The target is a response regulatory domain-containing protein from unclassified Elusimicrobiota.

Target sequence: MKKYRILIVDDERPLAQMTCINFPTDRFLVTPCFSGADALEETRKQRPDLIILDIIMPGMDGWEVLLKLKSDPKTSSIPVIMCTAKDGLADVEKSFHYGAQAYAIKPVVFKKLLSKVAAILDIEGLLTEQ

Starting binder: SDEERKIIVAYLKVYIKKVVKAVEKNGGDAANEYLQQLLSNIDSSLDNLKENGTKDDMRTILDRLERYKREFGIDVFDRLIEKLRRFLAE

Modelled complex:
Amino acid sequence: MKKYRILIVDDERPLAQMTCINFPTDRFLVTPCFSGADALEETRKQRPDLIILDIIMPGMDGWEVLLKLKSDPKTSSIPVIMCTAKDGLADVEKSFHYGAQAYAIKPVVFKKLLSKVAAILDIEGLLTEQ
Amino acid sequence: SDEERKIIVAYLKVYIKKVVKAVEKNGGDAANEYLQQLLSNIDSSLDNLKENGTKDDMRTILDRLERYKREFGIDVFDRLIEKLRRFLAE
Repeated sequence: MKKYRILIVDDERPLAQMTCINFPTDRFLVTPCFSGADALEETRKQRPDLIILDIIMPGMDGWEVLLKLKSDPKTSSIPVIMCTAKDGLADVEKSFHYGAQAYAIKPVVFKKLLSKVAAILDIEGLLTEQ
Repeated sequence: SDEERKIIVAYLKVYIKKVVKAVEKNGGDAANEYLQQLLSNIDSSLDNLKENGTKDDMRTILDRLERYKREFGIDVFDRLIEKLRRFLAE
């Protein structure tokens, strides 16, 4: 049975970890990263099927991570969901301009996030037995 | 598990602090959708804490909510405080 690799990038460690434990372990292998630099390294080490990427992080922010991922042919095809502020219409436009696949509005609601992941990865039957 | 329990407690502490910051910045207005979603996320995580945590964990979170309510004069935590008191009373 195939499990999908998800990378969660958020410098707020408890938030990244909580998101990871919410994913069903029968369908997903979910890894947290707590910095933009670590996210790029982990992506090259173990290529994820999808990245969930917070924008606001110290040092290398989510925009820099997104641009680096999309400028490298080895990682440019990895879909990225950007986590944005509620009133971030400019951030939504910027996300798509830089090649993100979707966005999630903070504070993140896990069921909505999982629904976006399923749609992007074309995962059928998350509530249906295989 | 003990690791998941610690993650839930740490998550709750982060979100409680985010509520305090939101109230300090914009007040405790019930129409504030961002504030209400933060509170809703805390509320859901309290259910998880009841299933996977200990009474000591719940008391730690309750004490924190009560201290913030007193210190900042914040009423937005009232429903969460009542919920935790109910959980502790069984």

Every structure and every effect on binding described here was predicted by computer, not measured.

The first trial changed tyrosine 15 to phenylalanine in the binder's first helix, and the predicted effect on binding was a large reduction. Tyr15 had rested against the target's Leu15 and Pro107, and the new ring did the same, so the contacts don't explain the drop. The two side chains differ only by a hydroxyl group, which may mean that a polar tip matters here. The starting design remained the reference, the best design so far and the one on which the next swap was made.

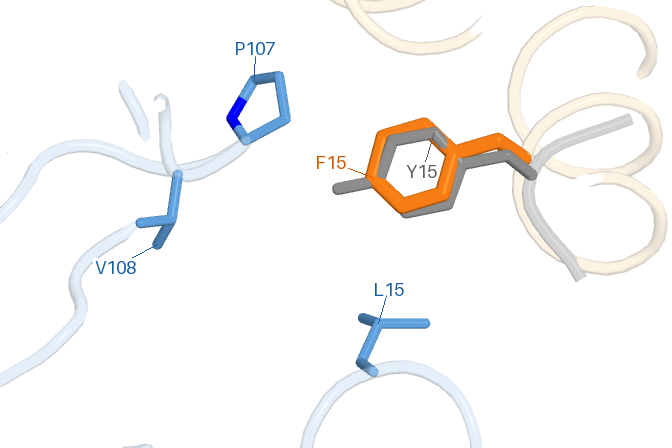
Binder tyrosine 15 to phenylalanine, with the old side chain in gray, the new one in orange, and the target's Leu15, Pro107 and Val108 in blue. Only one of the repeated predictions is pictured each time, with dashes for its possible hydrogen bonds; the text goes by what most predictions agree on, which may be fewer bonds.

When tyrosine 34 was changed to serine in the second helix, the complex was predicted to form far less readily. Tyr34 had lain against the target's Pro107, a natural pairing, since aromatic rings stack well on proline. Serine is much too small to cover the same surface, which may account for the loss, but the new complex could not be modelled reliably enough to say what it touched. Tyr34 stayed.

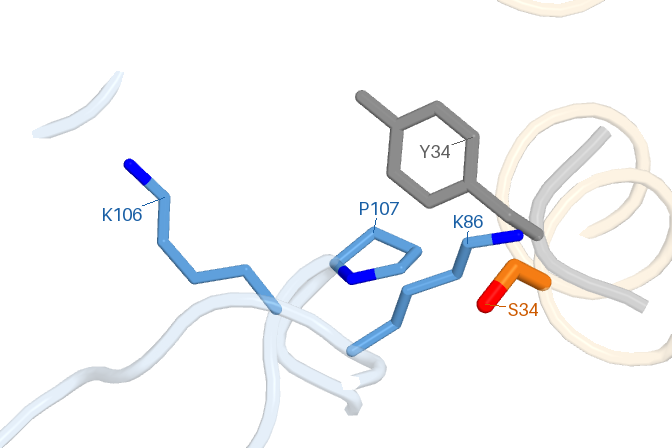
Binder tyrosine 34 to serine, with the target's Lys86, Lys106 and Pro107.

Predicted affinity improved with the swap of glutamate 4 to arginine, near the start of the first helix. Glu4 had simply leaned on the target's Ile21. Arg4 kept that contact and added a hydrogen bond to the backbone of the same residue. Arginine has a long stem that can lie along a hydrophobic neighbor and a tip that can donate hydrogen bonds to a backbone carbonyl, something a charged glutamate cannot do. The extra bond is the likely source of the gain, and the Arg4 design became the reference.

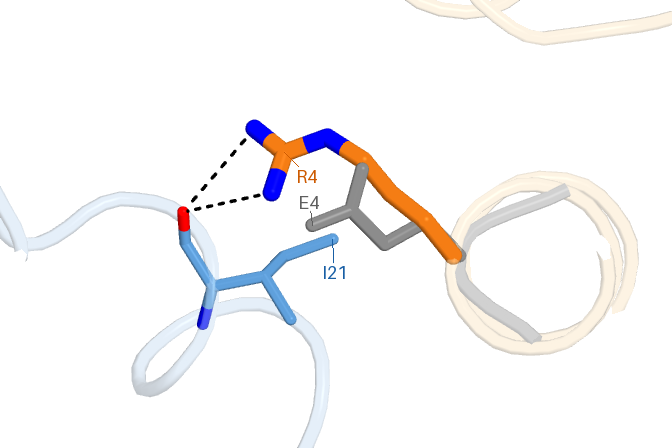
Binder glutamate 4 to arginine, with the target's Ile21.

As far as modelled binding went, glutamine 37 to isoleucine in the second helix was detrimental. Gln37 had spanned Pro107 and Val109 in a loop of the target, whereas Ile37 reached only Pro107. A hydrophobic residue might seem the better partner for those two, but isoleucine is shorter and branches close to the backbone, and it may have fitted awkwardly in this particular pose. The swap was dropped.

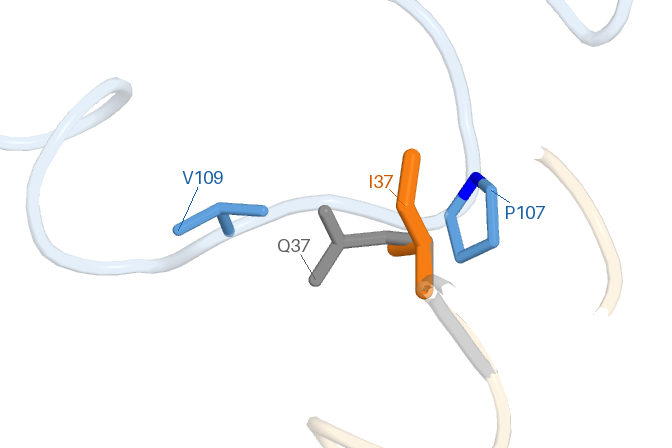
Binder glutamine 37 to isoleucine, with the target's Pro107 and Val109.

Changing isoleucine 7 to methionine in the first helix brought a large reduction in predicted binding. Ile7 had nestled against three residues of a target helix, Gln17, Met18 and Ile21. Met7 held on to Gln17 and Ile21 but lost Met18. Both side chains are hydrophobic, so the difference probably lies in shape, with compact, branched isoleucine filling this spot better than a slender, flexible chain. The reference kept Ile7.

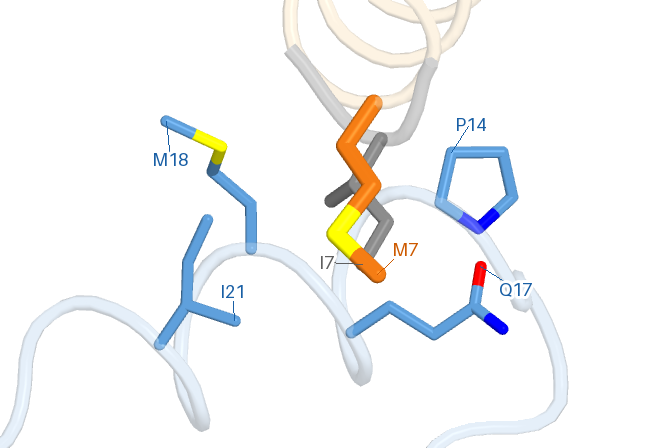
Binder isoleucine 7 to methionine, with the target's Pro14, Gln17, Met18 and Ile21.

With serine 40 changed to glutamate in the second helix, the modelled complex formed about as readily as the reference. Neither residue made a consistent contact with the target, so the added negative charge apparently had nothing to attract or repel. The swap was not kept.

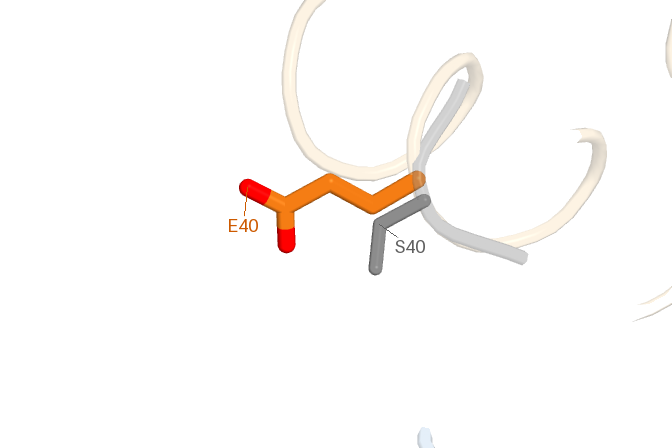
Binder serine 40 to glutamate, with no target residue close enough to be drawn.

Next came tyrosine 15 to glutamate in the first helix, and predicted affinity improved. The contacts would have suggested otherwise. Glu15 gave up the tyrosine's contacts with the target's Leu15 and Pro107 and sat near the target's Glu12, a charge of the same sign. The binder's neighboring Val14 also lost touch with the target's Leu15.

None of this explains the gain. Together with the phenylalanine result, it hints that the position suits a side chain with an oxygen-bearing, polar end and has no need of a ring. The design carrying Arg4 and Glu15 became the reference.

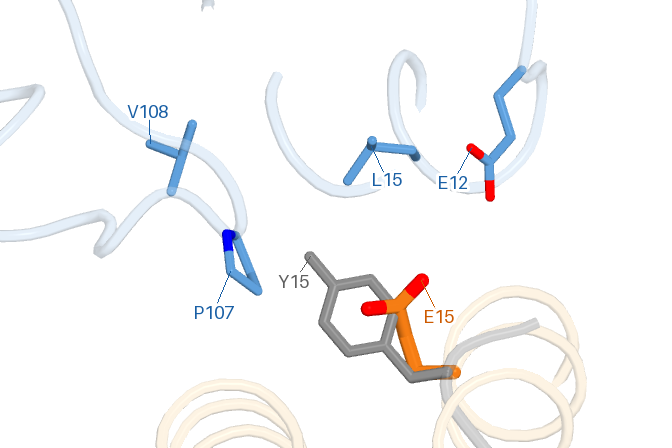
Binder tyrosine 15 to glutamate, with the target's Glu12, Leu15, Pro107 and Val108.

For predicted binding, serine 44 to leucine in the second helix was strongly detrimental. Ser44 had made no lasting contact with the target, and Leu44 only grazed the target's Asn22 and Phe110. The interface also shifted elsewhere: the binder's Tyr11 picked up the target's Pro14 and the binder's Asn48 met the target's Met18, while the binder's Ile7 lost Met18.

The bulky leucine may have nudged the binder out of its seat. This was the same Ile7 contact that had vanished with methionine at position 7, which suggests that it was worth more than the new ones. Ser44 stayed.

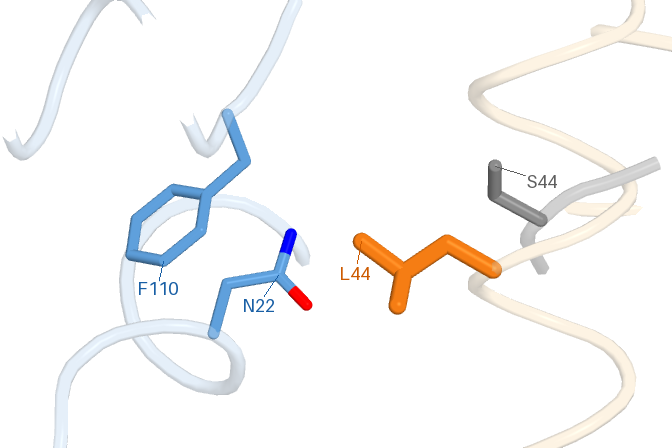
Binder serine 44 to leucine, with the target's Asn22 and Phe110.

At the same position, the computed effect of serine 44 to valine was neutral. Like serine, valine formed no regular contact with the target. It is hydrophobic but shorter than leucine, so leucine's trouble was more likely its reach than its greasiness. The reference was unchanged.

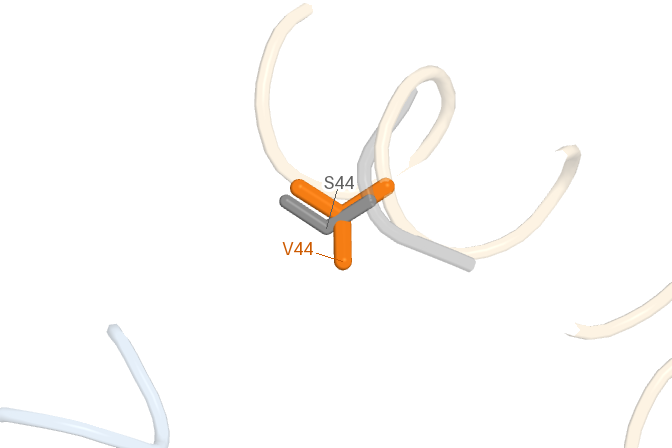
Binder serine 44 to valine, with no target residue near enough to be shown.

After the swap of glutamate 33 to histidine in the second helix, the complex was predicted to form about as readily as before. Glu33 had lain against the target's Lys86 and made a salt bridge with it, while His33 had no persistent partner on the target. Salt bridges exposed to water often contribute little, because water serves both charges nearly as well, and that may have been the case here. With nothing gained, Glu33 was retained.

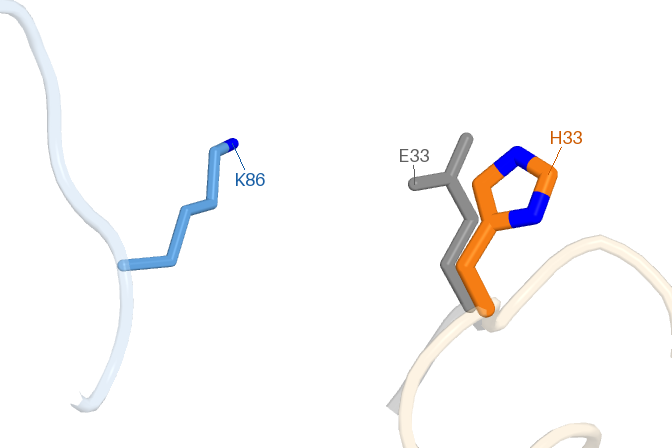
Binder glutamate 33 to histidine, with the target's Lys86.

Predicted affinity was essentially unaltered by aspartate 63 to alanine. This position lies in the binder's third helix, and neither side chain engaged the target, so removing the charge presumably made no difference to the interface. The swap was not carried forward.

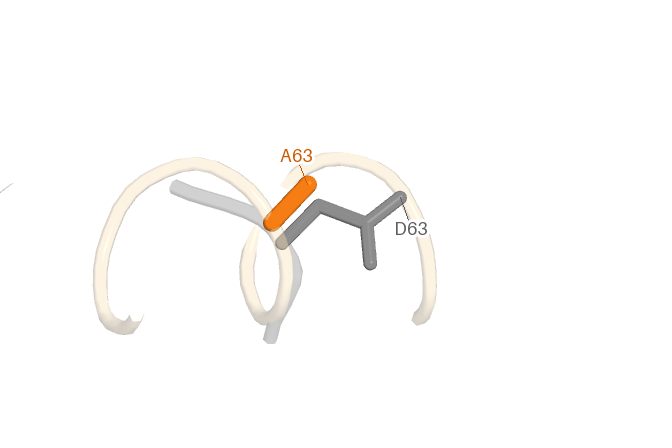
Binder aspartate 63 to alanine, with no target residue within drawing distance.

As far as computed binding went, glutamine 37 to alanine in the second helix was neutral. Alanine's single methyl group still met the target's Pro107, but the contact that Gln37 had made with Val109 was gone. That contact therefore seemed dispensable in this reference, which casts doubt on its loss as the whole reason for isoleucine's earlier result. Gln37 remained in place.

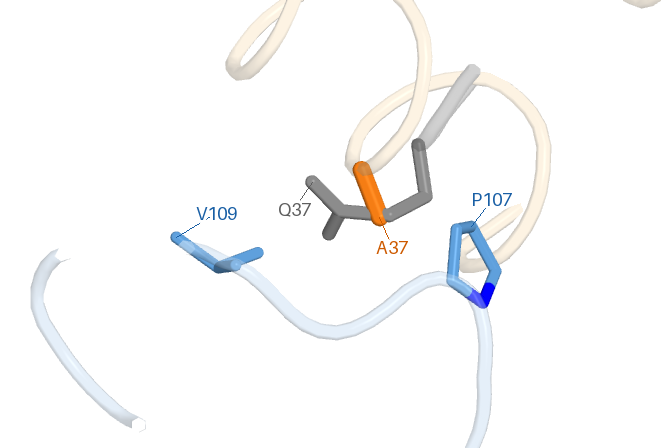
Binder glutamine 37 to alanine, with the target's Pro107 and Val109.

Serine 40 to glutamate was then tried again, now with Glu15 present, and its predicted effect on binding was neutral. As before, neither the old nor the new side chain settled against the target, consistent with a second-helix position that plays little part in the interface. The reference kept Ser40.

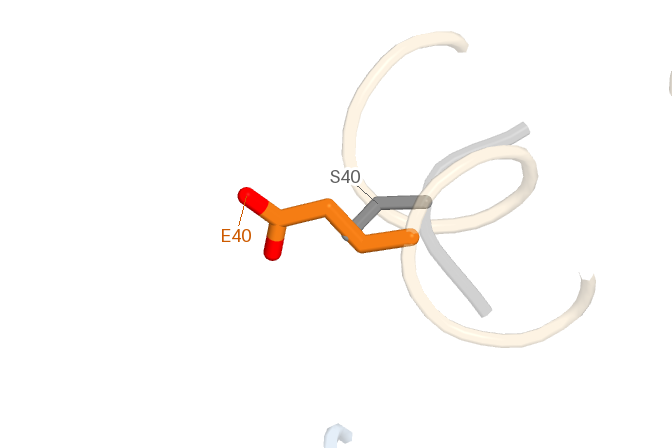
Binder serine 40 to glutamate in the design carrying Glu15, with no target residue close enough to be drawn.

When glutamate 15 was changed to lysine in the first helix, the modelled complex formed less readily. On charge alone, lysine should have suited the target's nearby Glu12 better than glutamate did. Yet Lys15 made no salt bridge with it and only brushed the target's Leu15 and Pro107. The binder's Val14 regained its contact with the target's Leu15, but the binder's Asn41 lost its hydrogen bond to the backbone of the target's Val108.

That lost bond may have been the cost. Evidently polarity alone was not enough at this position, and the nearest charge was a poor guide. Glu15 stayed.

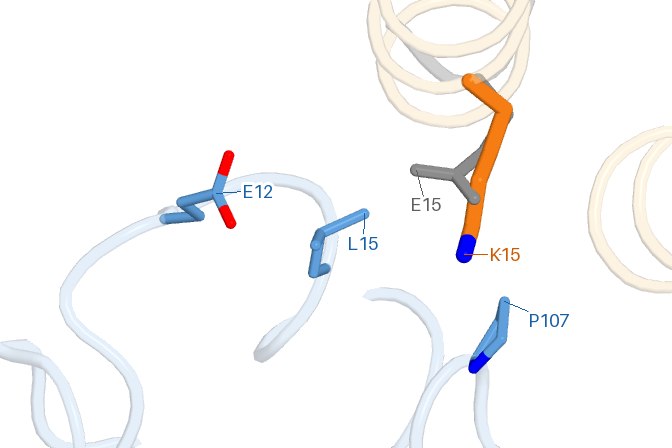
Binder glutamate 15 to lysine, with the target's Glu12, Leu15 and Pro107.

Glutamine 37 to isoleucine also came up again, on the reference carrying Glu15, and predicted affinity was about the same. This time Ile37 reached both of the glutamine's partners on the target, Pro107 and Val109, although the binder's Glu33 lost its salt bridge to the target's Lys86. The small consequence of that loss agrees with the histidine trial. The same swap had been detrimental alongside Tyr15, so its effect appears to depend on the rest of the binder. It was not kept.

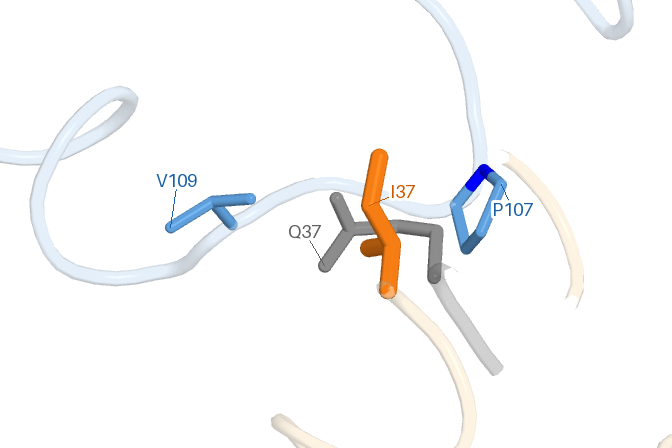
Binder glutamine 37 to isoleucine in the design carrying Glu15, with the target's Pro107 and Val109.

For modelled binding, serine 45 to valine in the second helix was strongly detrimental. Ser45 had just skimmed the target's Met18, and Val45 pressed against it more fully. The binder's Tyr11 and Asn41 both gained contact with the target's Phe110, and Asn41 formed a hydrogen bond to its backbone. However, the binder's Tyr34 and Leu38 both came away from the target's Pro107.

The larger side chain seems to have shifted the binder, trading its hold on the proline for contacts that did not make up the difference. The swap was discarded.

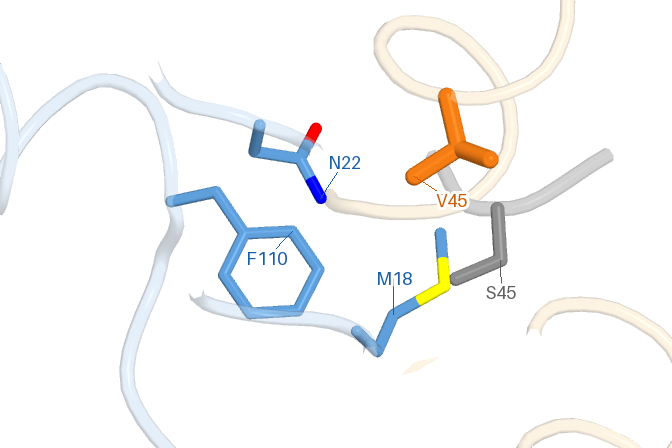
Binder serine 45 to valine, with the old binder laid onto the new pose and the target's Met18, Asn22 and Phe110 drawn.

The best design overall carried two swaps, glutamate 4 to arginine and tyrosine 15 to glutamate. It was predicted to bind better than the starting design, and its interface was modelled with confidence.

Final binder: SDERRKIIVAYLKVEIKKVVKAVEKNGGDAANEYLQQLLSNIDSSLDNLKENGTKDDMRTILDRLERYKREFGIDVFDRLIEKLRRFLAE

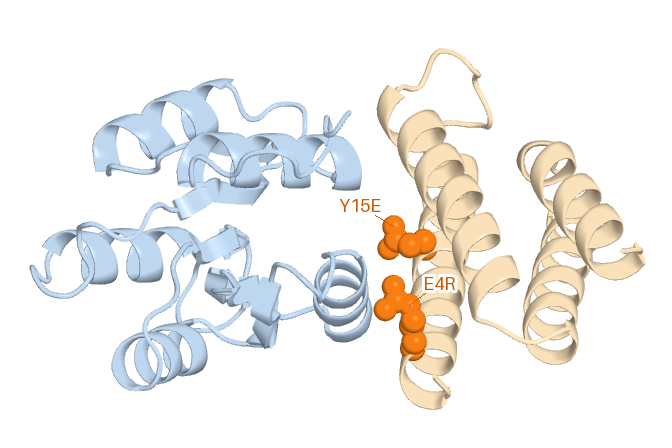
The whole final complex, with the target in pale blue, the binder in pale orange, and the side chains that differ from the start as orange spheres.

For this target, the predictions favor a binder that covers two largely hydrophobic patches. The first is the target's helical surface of Pro14, Leu15, Gln17, Met18 and Ile21, met by Ile7, Ile8, Tyr11 and Val14 of the binder's first helix. Of these, only position 7 was varied, and branched isoleucine fared far better than methionine. At one end of the patch, the predictions favor arginine at binder position 4, where it can bond to the backbone of the target's Ile21. At the other end, the binder's Lys18 pairs with the target's Glu12, and glutamate is the favored choice at binder position 15 despite that nearby like charge. Phenylalanine and lysine are the ones to avoid there.

The second patch is the target's loop from Pro107 to Val109. Here the predictions favor keeping a large ring at binder position 34, with Leu38 also against the proline and Asn41 bonded to the backbone of Val108, though those last two were never swapped themselves. Binder positions 33, 37, 40 and 63 look more forgiving, apart from isoleucine at 37 in one setting. Positions 44 and 45 appear best kept small: serine or valine at 44, and serine at 45. Above all, the predictions argue against adding bulk that wins new contacts while pulling the binder's Ile7 off the target's Met18, or its Tyr34 and Leu38 off the target's Pro107.